# Substitutions in a nanobody against a TetR/AcrR family regulator

The target is a TetR/AcrR family transcriptional regulator from an Oscillospiraceae bacterium, and the binder is a 117-residue nanobody.

Target sequence: MLKHQNVRDRLIDNTIRIIAENGFDKTTTKAIVSGTDINEAYIYRDFTDKEDLFVKVFDRLDEELLDQLIQHLPVLYMEELELKLRCRVYFEAIWRFMTSNKEKCLTFVRYYYTPYFEKYSATKHKQRYQPLLEKFSNFFIDEADVWMILNHILNVMLDFATKVHNDQMSKDDNYPEHIFRVVYNSIEQYFKKTQEQSKNH

Starting binder sequence: QVQLQESGGGLVQPGGSLRLSCAASGSISSGYLVGWYRQAPGKQREPVAISAPPGRISYAEPVKGRFTISRDNAQNKVYLQMNSLKPEDTAVYYCWLFRKGDSRESWGQGTQVTVSS

A model of the two together, with the target as the first chain:
């Protein structure tokens, strides 16, 4: 009983690790089970095919990212603080998650840029984020495309986190502040003015 | 890097009071947000009270009117006065600093607060 429940999760965990180590093109079913007691045939018993396993890997990673985005929301509602300051604290929490989870970060980004994302995952991805979009829309003017804004924020953060993980960028103490300023300045025109004006009194 | 140490946690009856103290190993100046977060069993860590200079303070809704954050920059200490405590306030409480200039965070190791009869 417990061993059957663990095999599926172990296959997902191994797939995350192998994609992060070797890249997407070199992730074979043999590689996924290499160094384990799992028979390669179990992939086809627990998943329709290798592509189905990849879809489920992305679903898990996407759910984890969304969970982090929701879990840290409360600081954005500390409304007596300036909005930029609340956003900076929120950004730092998400940045720390991305830069502390190398294998998950790299695998997420690599899947996102495969043809499989658009074919199998894009619709479910957008649907999964609807509760977060509803909460974010409270901060933006009605004309703002909040889905596009969220994707902009996440794409910029994941790109830089990937570069940090691949040793392509400096890890100096001020780097997260620079990234935050780029992101914040690009979206601040879309914030409701009442969020900013209420703090001056 | 500023090191933080909380004290003042413990067991208290509903309706009671506790005062948490956080000692910082370095200067905490007007360049810092200071605050308290808490994490109840099975829940995520959440902000409780945050003080941002010059004098802006915000509280999480469940604690408004019951909790008061204060800071003593000369002694490098942060306080949380907790009154009218409820069982729902049971959590590990963490001292938190956020340096505005470079966005560095510092966390204490936490102090347990238990509100039960």
């Amino acid at each position: 009983m417990l061993k059957h429940q663990n095999v599926r999760d172990r296959l997902i965990d191994n797939t995350i690790r192998i994609i992060a180590e070797n890249g997407f093109d070199k992730t074979t079913t043999k590689a996924i089970v290499s160094g384990t007691d799992i028979n390669e045939a179990y992939i086809y018993r627990d998943f329709t095919d290798k592509e189905d396993l990849f879809v489920k890997v992305f679903d898990r990673l996407d759910e984890e990212l969304l969970d982090q985005l929701i879990q840290h929301l409360p600081v954005l509602y500390m409304e007596e603080l300036e909005l930029k300051l609340r956003c900076r604290v929120y950004f730092e929490a998400i940045w720390r998650f991305m830069t502390s989870n190398k294998e998950k970060c790299l695998t997420f980004v690599r899947y996102y840029y495969t043809p499989y994302f658009e074919k199998y995952s894009a619709t479910k991805h957008k649907q999964r984020y609807q509760p977060l979009l509803e909460k974010f829309s409270n901060f933006f003017i009605d004309e703002a495309d909040v889905w596009m804004i969220l994707n902009h924020i996440l794409n910029v953060m994941l790109d830089f986190a990937t570069k940090v993980h691949n040793d392509q960028m400096s890890k100096d103490d001020n780097y997260p502040e620079h990234i935050f300023r780029v992101v914040y300045n690009s979206i601040e025109q879309y914030f409701k003015k009442t969020q900013e004006q209420s703090k001056n009194h | 890097q500023v090191q933080l140490q909380e004290s003042g946690g413990g067991l208290v009856q509903p309706g009671g009071s506790l005062r948490l103290s956080c000692a910082a190993s370095g200067s905490i100046s007007s360049g810092y947000l200071v605050g308290w977060y808490r994490q109840a069993p099975g829940k995520q860590r959440e902000p409780v009270a945050i003080s941002a200079p010059p004098g802006r303070i915000s509280y999480a809704e469940p604690v408004k009117g019951r909790f008061t954050i204060s800071r003593d920059n000369a002694q490098n200490k942060v306080y949380l006065q907790m009154n009218s405590l409820k069982p729902e306030d049971t959590a590990v409480y963490y001292c938190w600093l956020f340096r505005k200039g470079d966005s560095r965070e510092s966390w204490g190791q936490g102090t347990q607060v238990t509100v039960s009869s």

Numbering runs sequentially along each chain and follows no antibody scheme. All structures and outcomes here are computed, not measured, so real binding may differ.

## The site

The site is mostly helical. The binder's CDR2 and nearby framework cover target Pro74, Val75 and a loop bearing Met78, Glu80 and Leu81. CDR3 lies against a target helix that mixes hydrophobic Leu85 and Val89 with charged Arg88, Glu92 and Arg96.

## E105D

Per the model, E105D probably lowers affinity sharply. In the starting design, Glu105 of CDR3 forms a salt bridge with target Arg96. Aspartate keeps the charge but is one methylene shorter, which may place it badly. The mutant has no reliable docked structure against which to check that idea, and it is discarded.

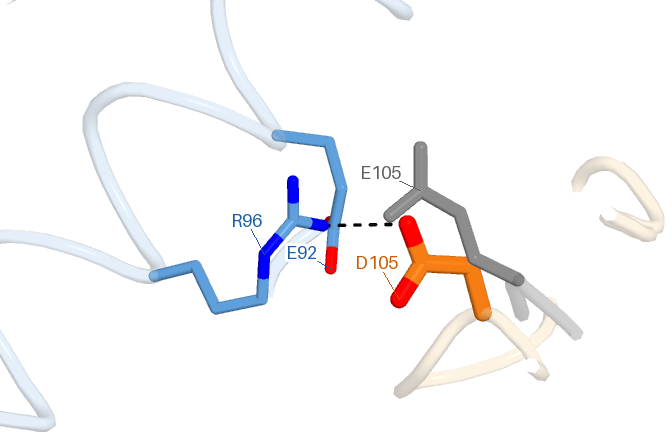
E105D beside target Glu92 and Arg96, with the old side chain in gray, the new one in orange and target residues in blue. Throughout, dashed lines are the polar contacts of just the one model drawn; the discussion ignores those that don't recur across predictions.

## I57R

Carrying I57R, the binder is predicted to attach about as firmly as the starting design. Both isoleucine and arginine at this CDR2 position only graze target Glu80, so the added charge finds no salt bridge. Ile57 stays.

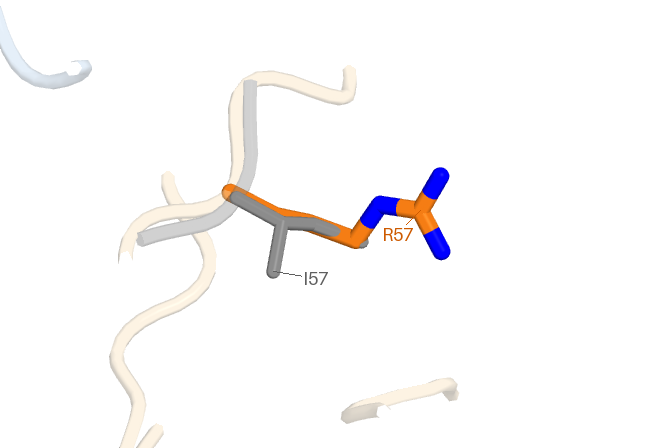
I57R, with no target residue near enough to draw.

## S103M

With S103M in CDR3, the binder is expected to be on par with the starting design. Ser103 hydrogen-bonds to target Arg88, whereas methionine rests against target Arg88, Phe91, Glu92, Pro176, Glu177 and Phe180. The wider packing may merely offset the lost bond and the cost of ordering a flexible side chain. The substitution is not kept.

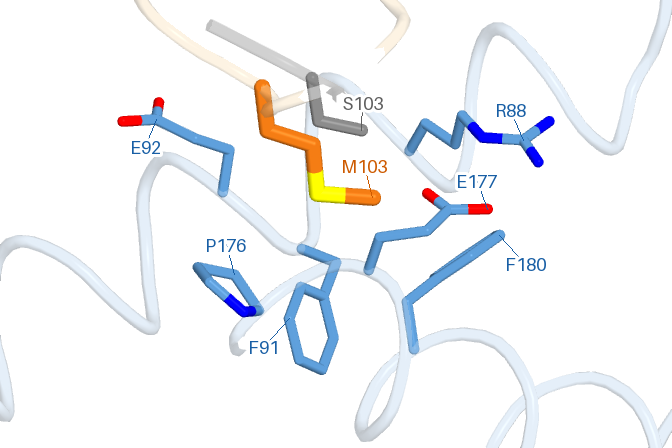
S103M among target Arg88, Phe91, Glu92, Pro176, Glu177 and Phe180.

## E105S

E105S sends predicted binding up relative to the starting design. The salt bridge to target Arg96 gives way to side-chain and backbone hydrogen bonds with both Glu92 and Arg96. A small, neutral hydroxyl plausibly suits this oppositely charged pair because it repels neither.

Nearby, binder Ser103 trades its bond to target Arg88 for contact with Pro176, and binder Arg104 comes close to the like-charged target Arg96. This mutant becomes the best design so far.

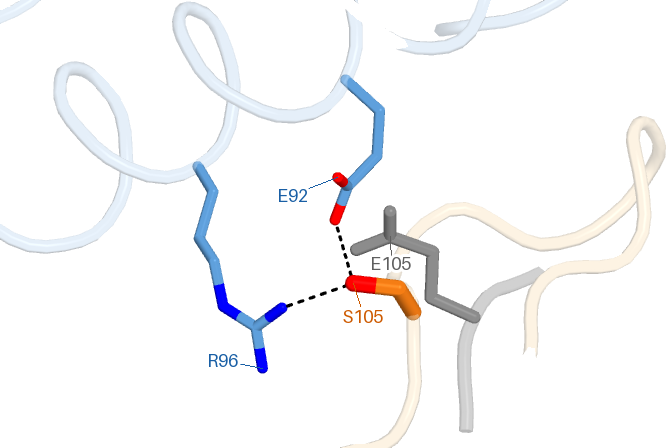
E105S with target Glu92 and Arg96.

## S103T

The S103T mutant's modelled binding underperforms the best design so far. Either residue lies against target Pro176, but binder Lys100 loses a backbone hydrogen bond to target Arg88, and binder Arg104 is no longer close to target Arg96. Threonine's branched side chain may shift the CDR3 loop unfavorably. Ser103 stays.

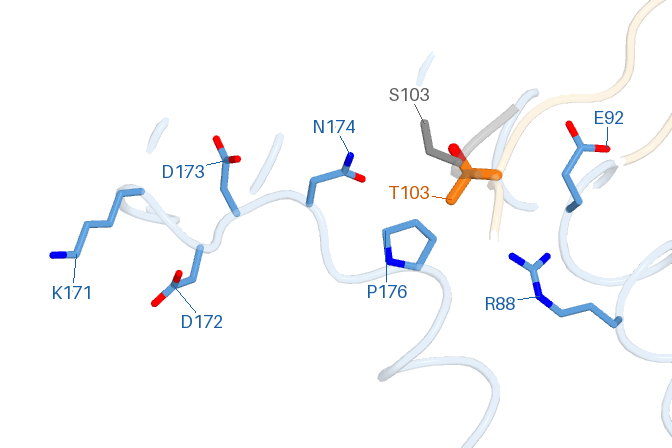
S103T near target Arg88, Glu92, Asp173 and Pro176.

## S105R

The model suggests that S105R greatly lowers affinity. Serine's hydrogen bonds to target Glu92 and Arg96 have no clear replacement, since the mutant cannot be placed with confidence. Arginine may be too bulky here, or be repelled by Arg96. Ser105 is retained.

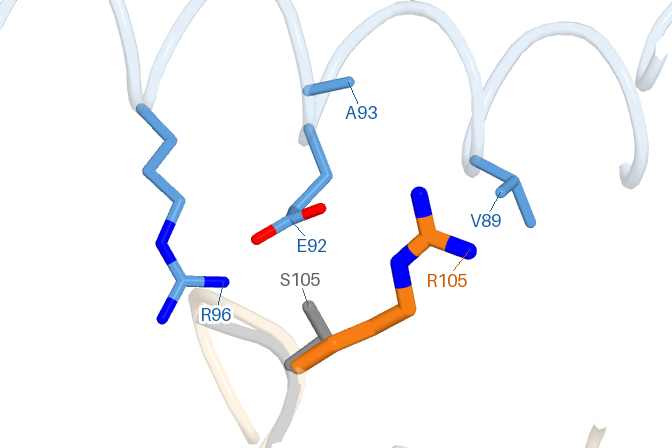
S105R laid onto the earlier design's pose, with target Val89, Glu92, Ala93 and Arg96.

## Y59L

Carrying Y59L, the binder is expected to attach less firmly than the best design so far. Tyrosine and leucine at this CDR2 position both just brush target Met78 and Glu80, while elsewhere binder Arg104 parts from target Arg96. These contacts do not explain the decline. Tyr59 stays.

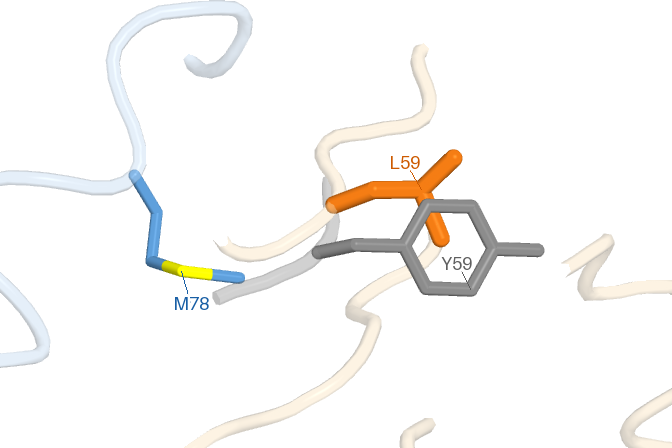
Y59L beside target Met78.

## Y59I

Y59I is predicted to make a far poorer binder than the best design so far. Although tyrosine makes only glancing contact with the target, the isoleucine mutant yields no trustworthy complex and is dropped. Since both aliphatic replacements do worse, the aromatic ring may support the nanobody's own structure around CDR2.

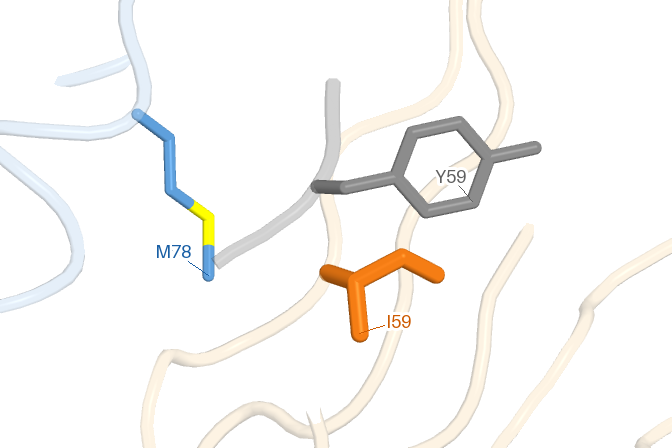
Y59I beside target Met78.

## D102T

With D102T in CDR3, computed binding rises above the best design so far. Asp102 makes a backbone hydrogen bond to target Arg88, whereas threonine only skims target Pro176 and Glu177. Binder Lys100 also loses its backbone bond to Arg88.

The gains lie elsewhere: binder Ser103 now packs against and hydrogen-bonds to target Glu177, and binder Arg56 forms a salt bridge with target Glu196. Removing a negative charge may let the loop settle nearer this acidic part of the target. D102T is carried forward with E105S.

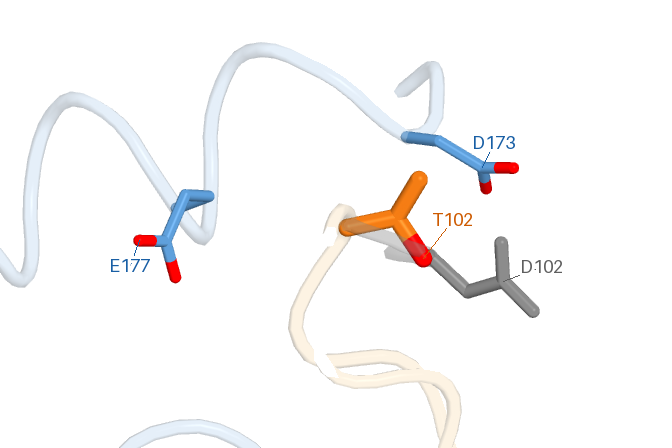
D102T with target Asp173 and Glu177.

## S29N

The S29N mutant's predicted binding parallels the best design so far. Neither residue at this CDR1 position makes lasting contact with the target, which probably explains the indifference. Ser29 stays.

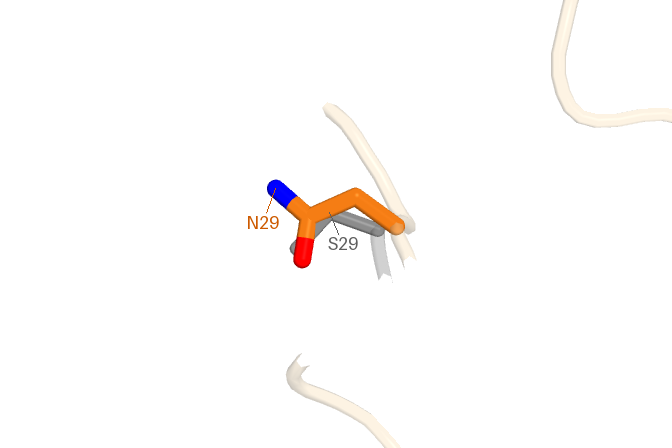
S29N, with no target residue in drawing range.

## K100Y

Per the model, K100Y probably lowers affinity. Lysine and tyrosine at this CDR3 position both lean on target Leu85, so the contacts leave the loss unexplained. An aromatic ring is not automatically a better partner for leucine than lysine's hydrocarbon stem. Lys100 is retained.

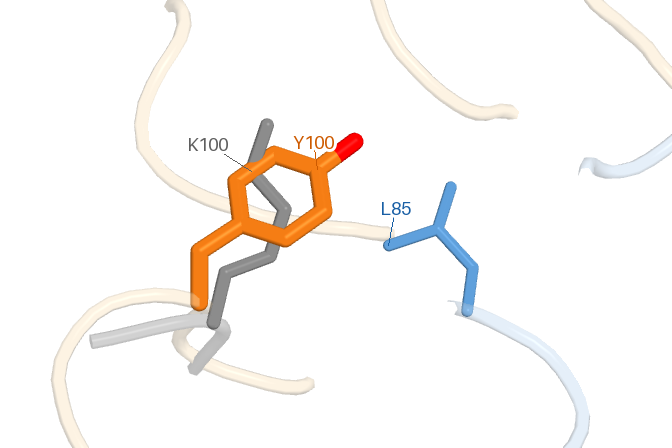
K100Y against target Leu85.

## G101S

Carrying G101S, the binder is predicted to hold about as firmly as the best design so far. Gly101 in CDR3 lightly touches target Glu177, and serine adds a similarly faint contact with Asn174. The salt bridge from binder Arg56 to target Glu196 disappears at no evident cost. The substitution is not adopted.

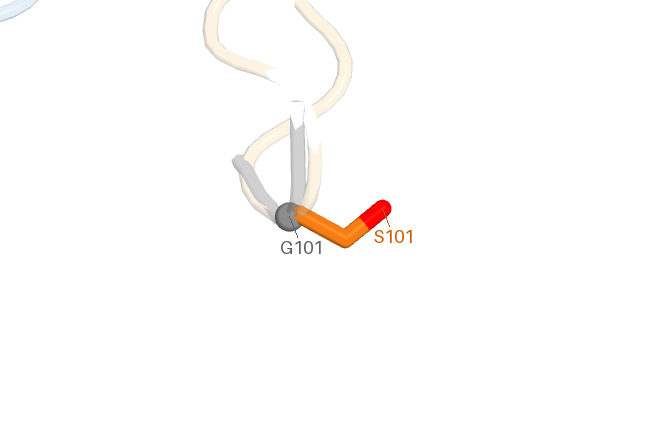
G101S, with no target residue close enough to show.

## S58I

S58I in CDR2 is predicted to give much weaker binding than the best design so far. Ser58 nestles against target Met78, Glu80 and Leu81 and hydrogen-bonds to Glu80. Isoleucine keeps those neighbors but has no hydroxyl for the bond.

Binder Ile50 also loses target Leu81, and binder Arg56 loses target Glu196. Meanwhile, framework Gln44 and Glu46 reach target Pro74, and Gln44 bonds to the backbone of target Ile70. The extra bulk may tilt the binder into a poorer fit despite these new contacts. Ser58 stays.

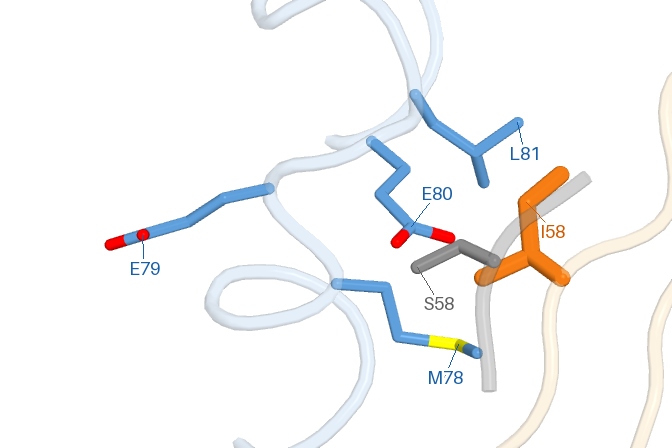
S58I with target Met78, Glu79, Glu80 and Leu81.

## R56T

R56T leaves modelled binding flat against the best design so far. This CDR2 residue exchanges its salt bridge to target Glu196 for packing against Glu80 and Leu81, and binder Ser105 regains a side-chain hydrogen bond to target Arg96. The changes may balance, or the bridge may be worth little, as G101S also suggests. Arg56 remains.

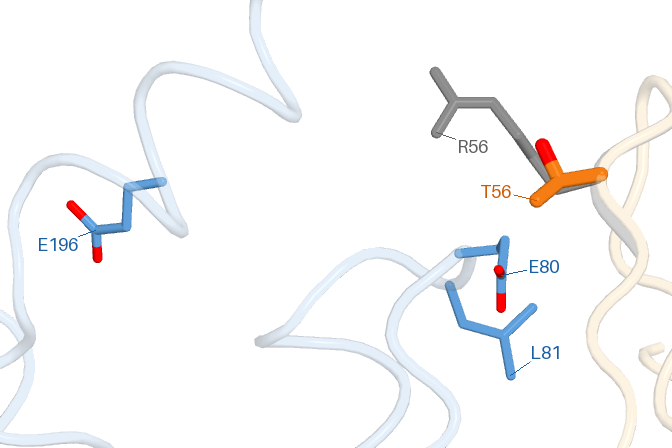
R56T with target Glu80, Leu81 and Glu196.

## S105D

The S105D mutant's predicted binding falls far short of the best design so far. Aspartate forms a salt bridge with target Arg96, but gives up serine's hydrogen bonds and puts a negative charge beside target Glu92. Binder Ser103 also loses its hold on target Glu177. Repulsion and lost bonds probably outweigh the bridge, in keeping with aspartate's earlier result here. Ser105 stays.

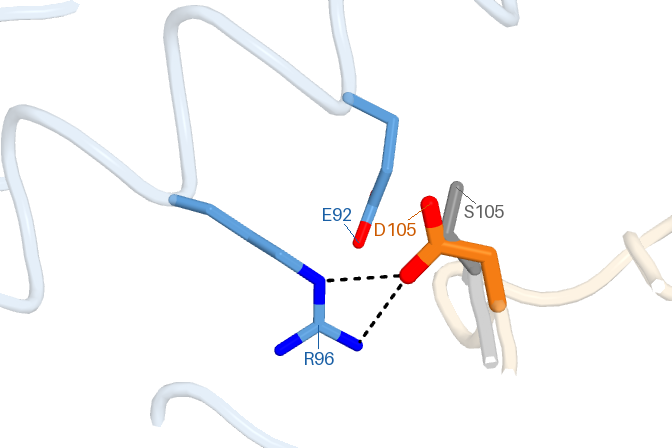
S105D with target Glu92 and Arg96.

## F98Q

According to the model, F98Q probably cuts affinity severely. Phe98 in CDR3 lies across target Arg88, Val89 and Glu92, and with glutamine no dependable binding arrangement emerges. The ring presumably covers valine and the hydrocarbon parts of its charged neighbors in a way a polar amide cannot. Phe98 is retained.

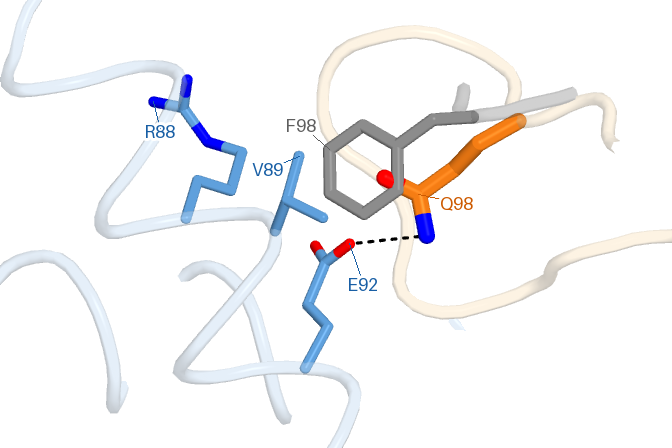
F98Q with target Arg88, Val89 and Glu92.

## The final design: E105S+D102T

The overall best design carries E105S+D102T. It is predicted to bind far better than the start, with a confidently modelled interface.

Final binder sequence: QVQLQESGGGLVQPGGSLRLSCAASGSISSGYLVGWYRQAPGKQREPVAISAPPGRISYAEPVKGRFTISRDNAQNKVYLQMNSLKPEDTAVYYCWLFRKGTSRSSWGQGTQVTVSS

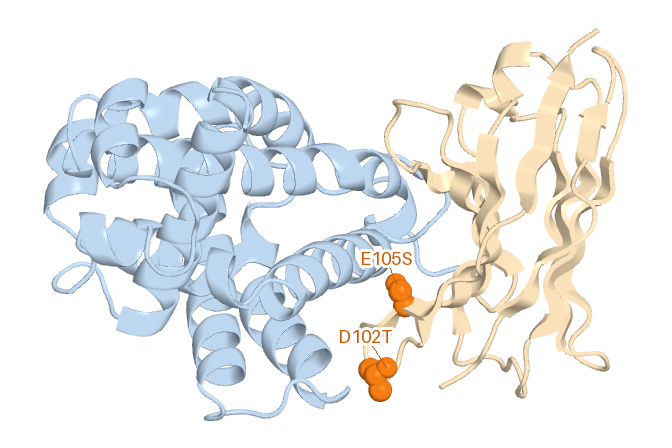
The final complex, with the target in pale blue, the binder in pale orange and the E105S+D102T side chains as orange spheres.

## What this target wants

In CDR3, the predictions favor hydrophobic cover of the target helix: aromatic Phe98 and the untested Trp96 over Val89, and Lys100 in preference to tyrosine on Leu85. Facing target Glu92 and Arg96, they favor small, neutral serine at binder position 105 over glutamate, and strongly over aspartate or arginine. Near target Glu177, they prefer neutral Thr102 to aspartate. At binder position 103, serine suffices, with methionine offering no gain and threonine doing worse in the backgrounds tried.

In CDR2, the predictions favor a small hydrogen-bond donor at position 58 for target Glu80, and Tyr59 despite its faint contact. They argue against hydrophobic bulk at 58, aliphatic residues at 59 and a polar amide at 98. Binder positions 29, 56, 57 and 101 tolerate the substitutions tried without benefiting. An added salt bridge or wider packing does not by itself improve predicted binding, so each side chain is best judged against all its neighbors.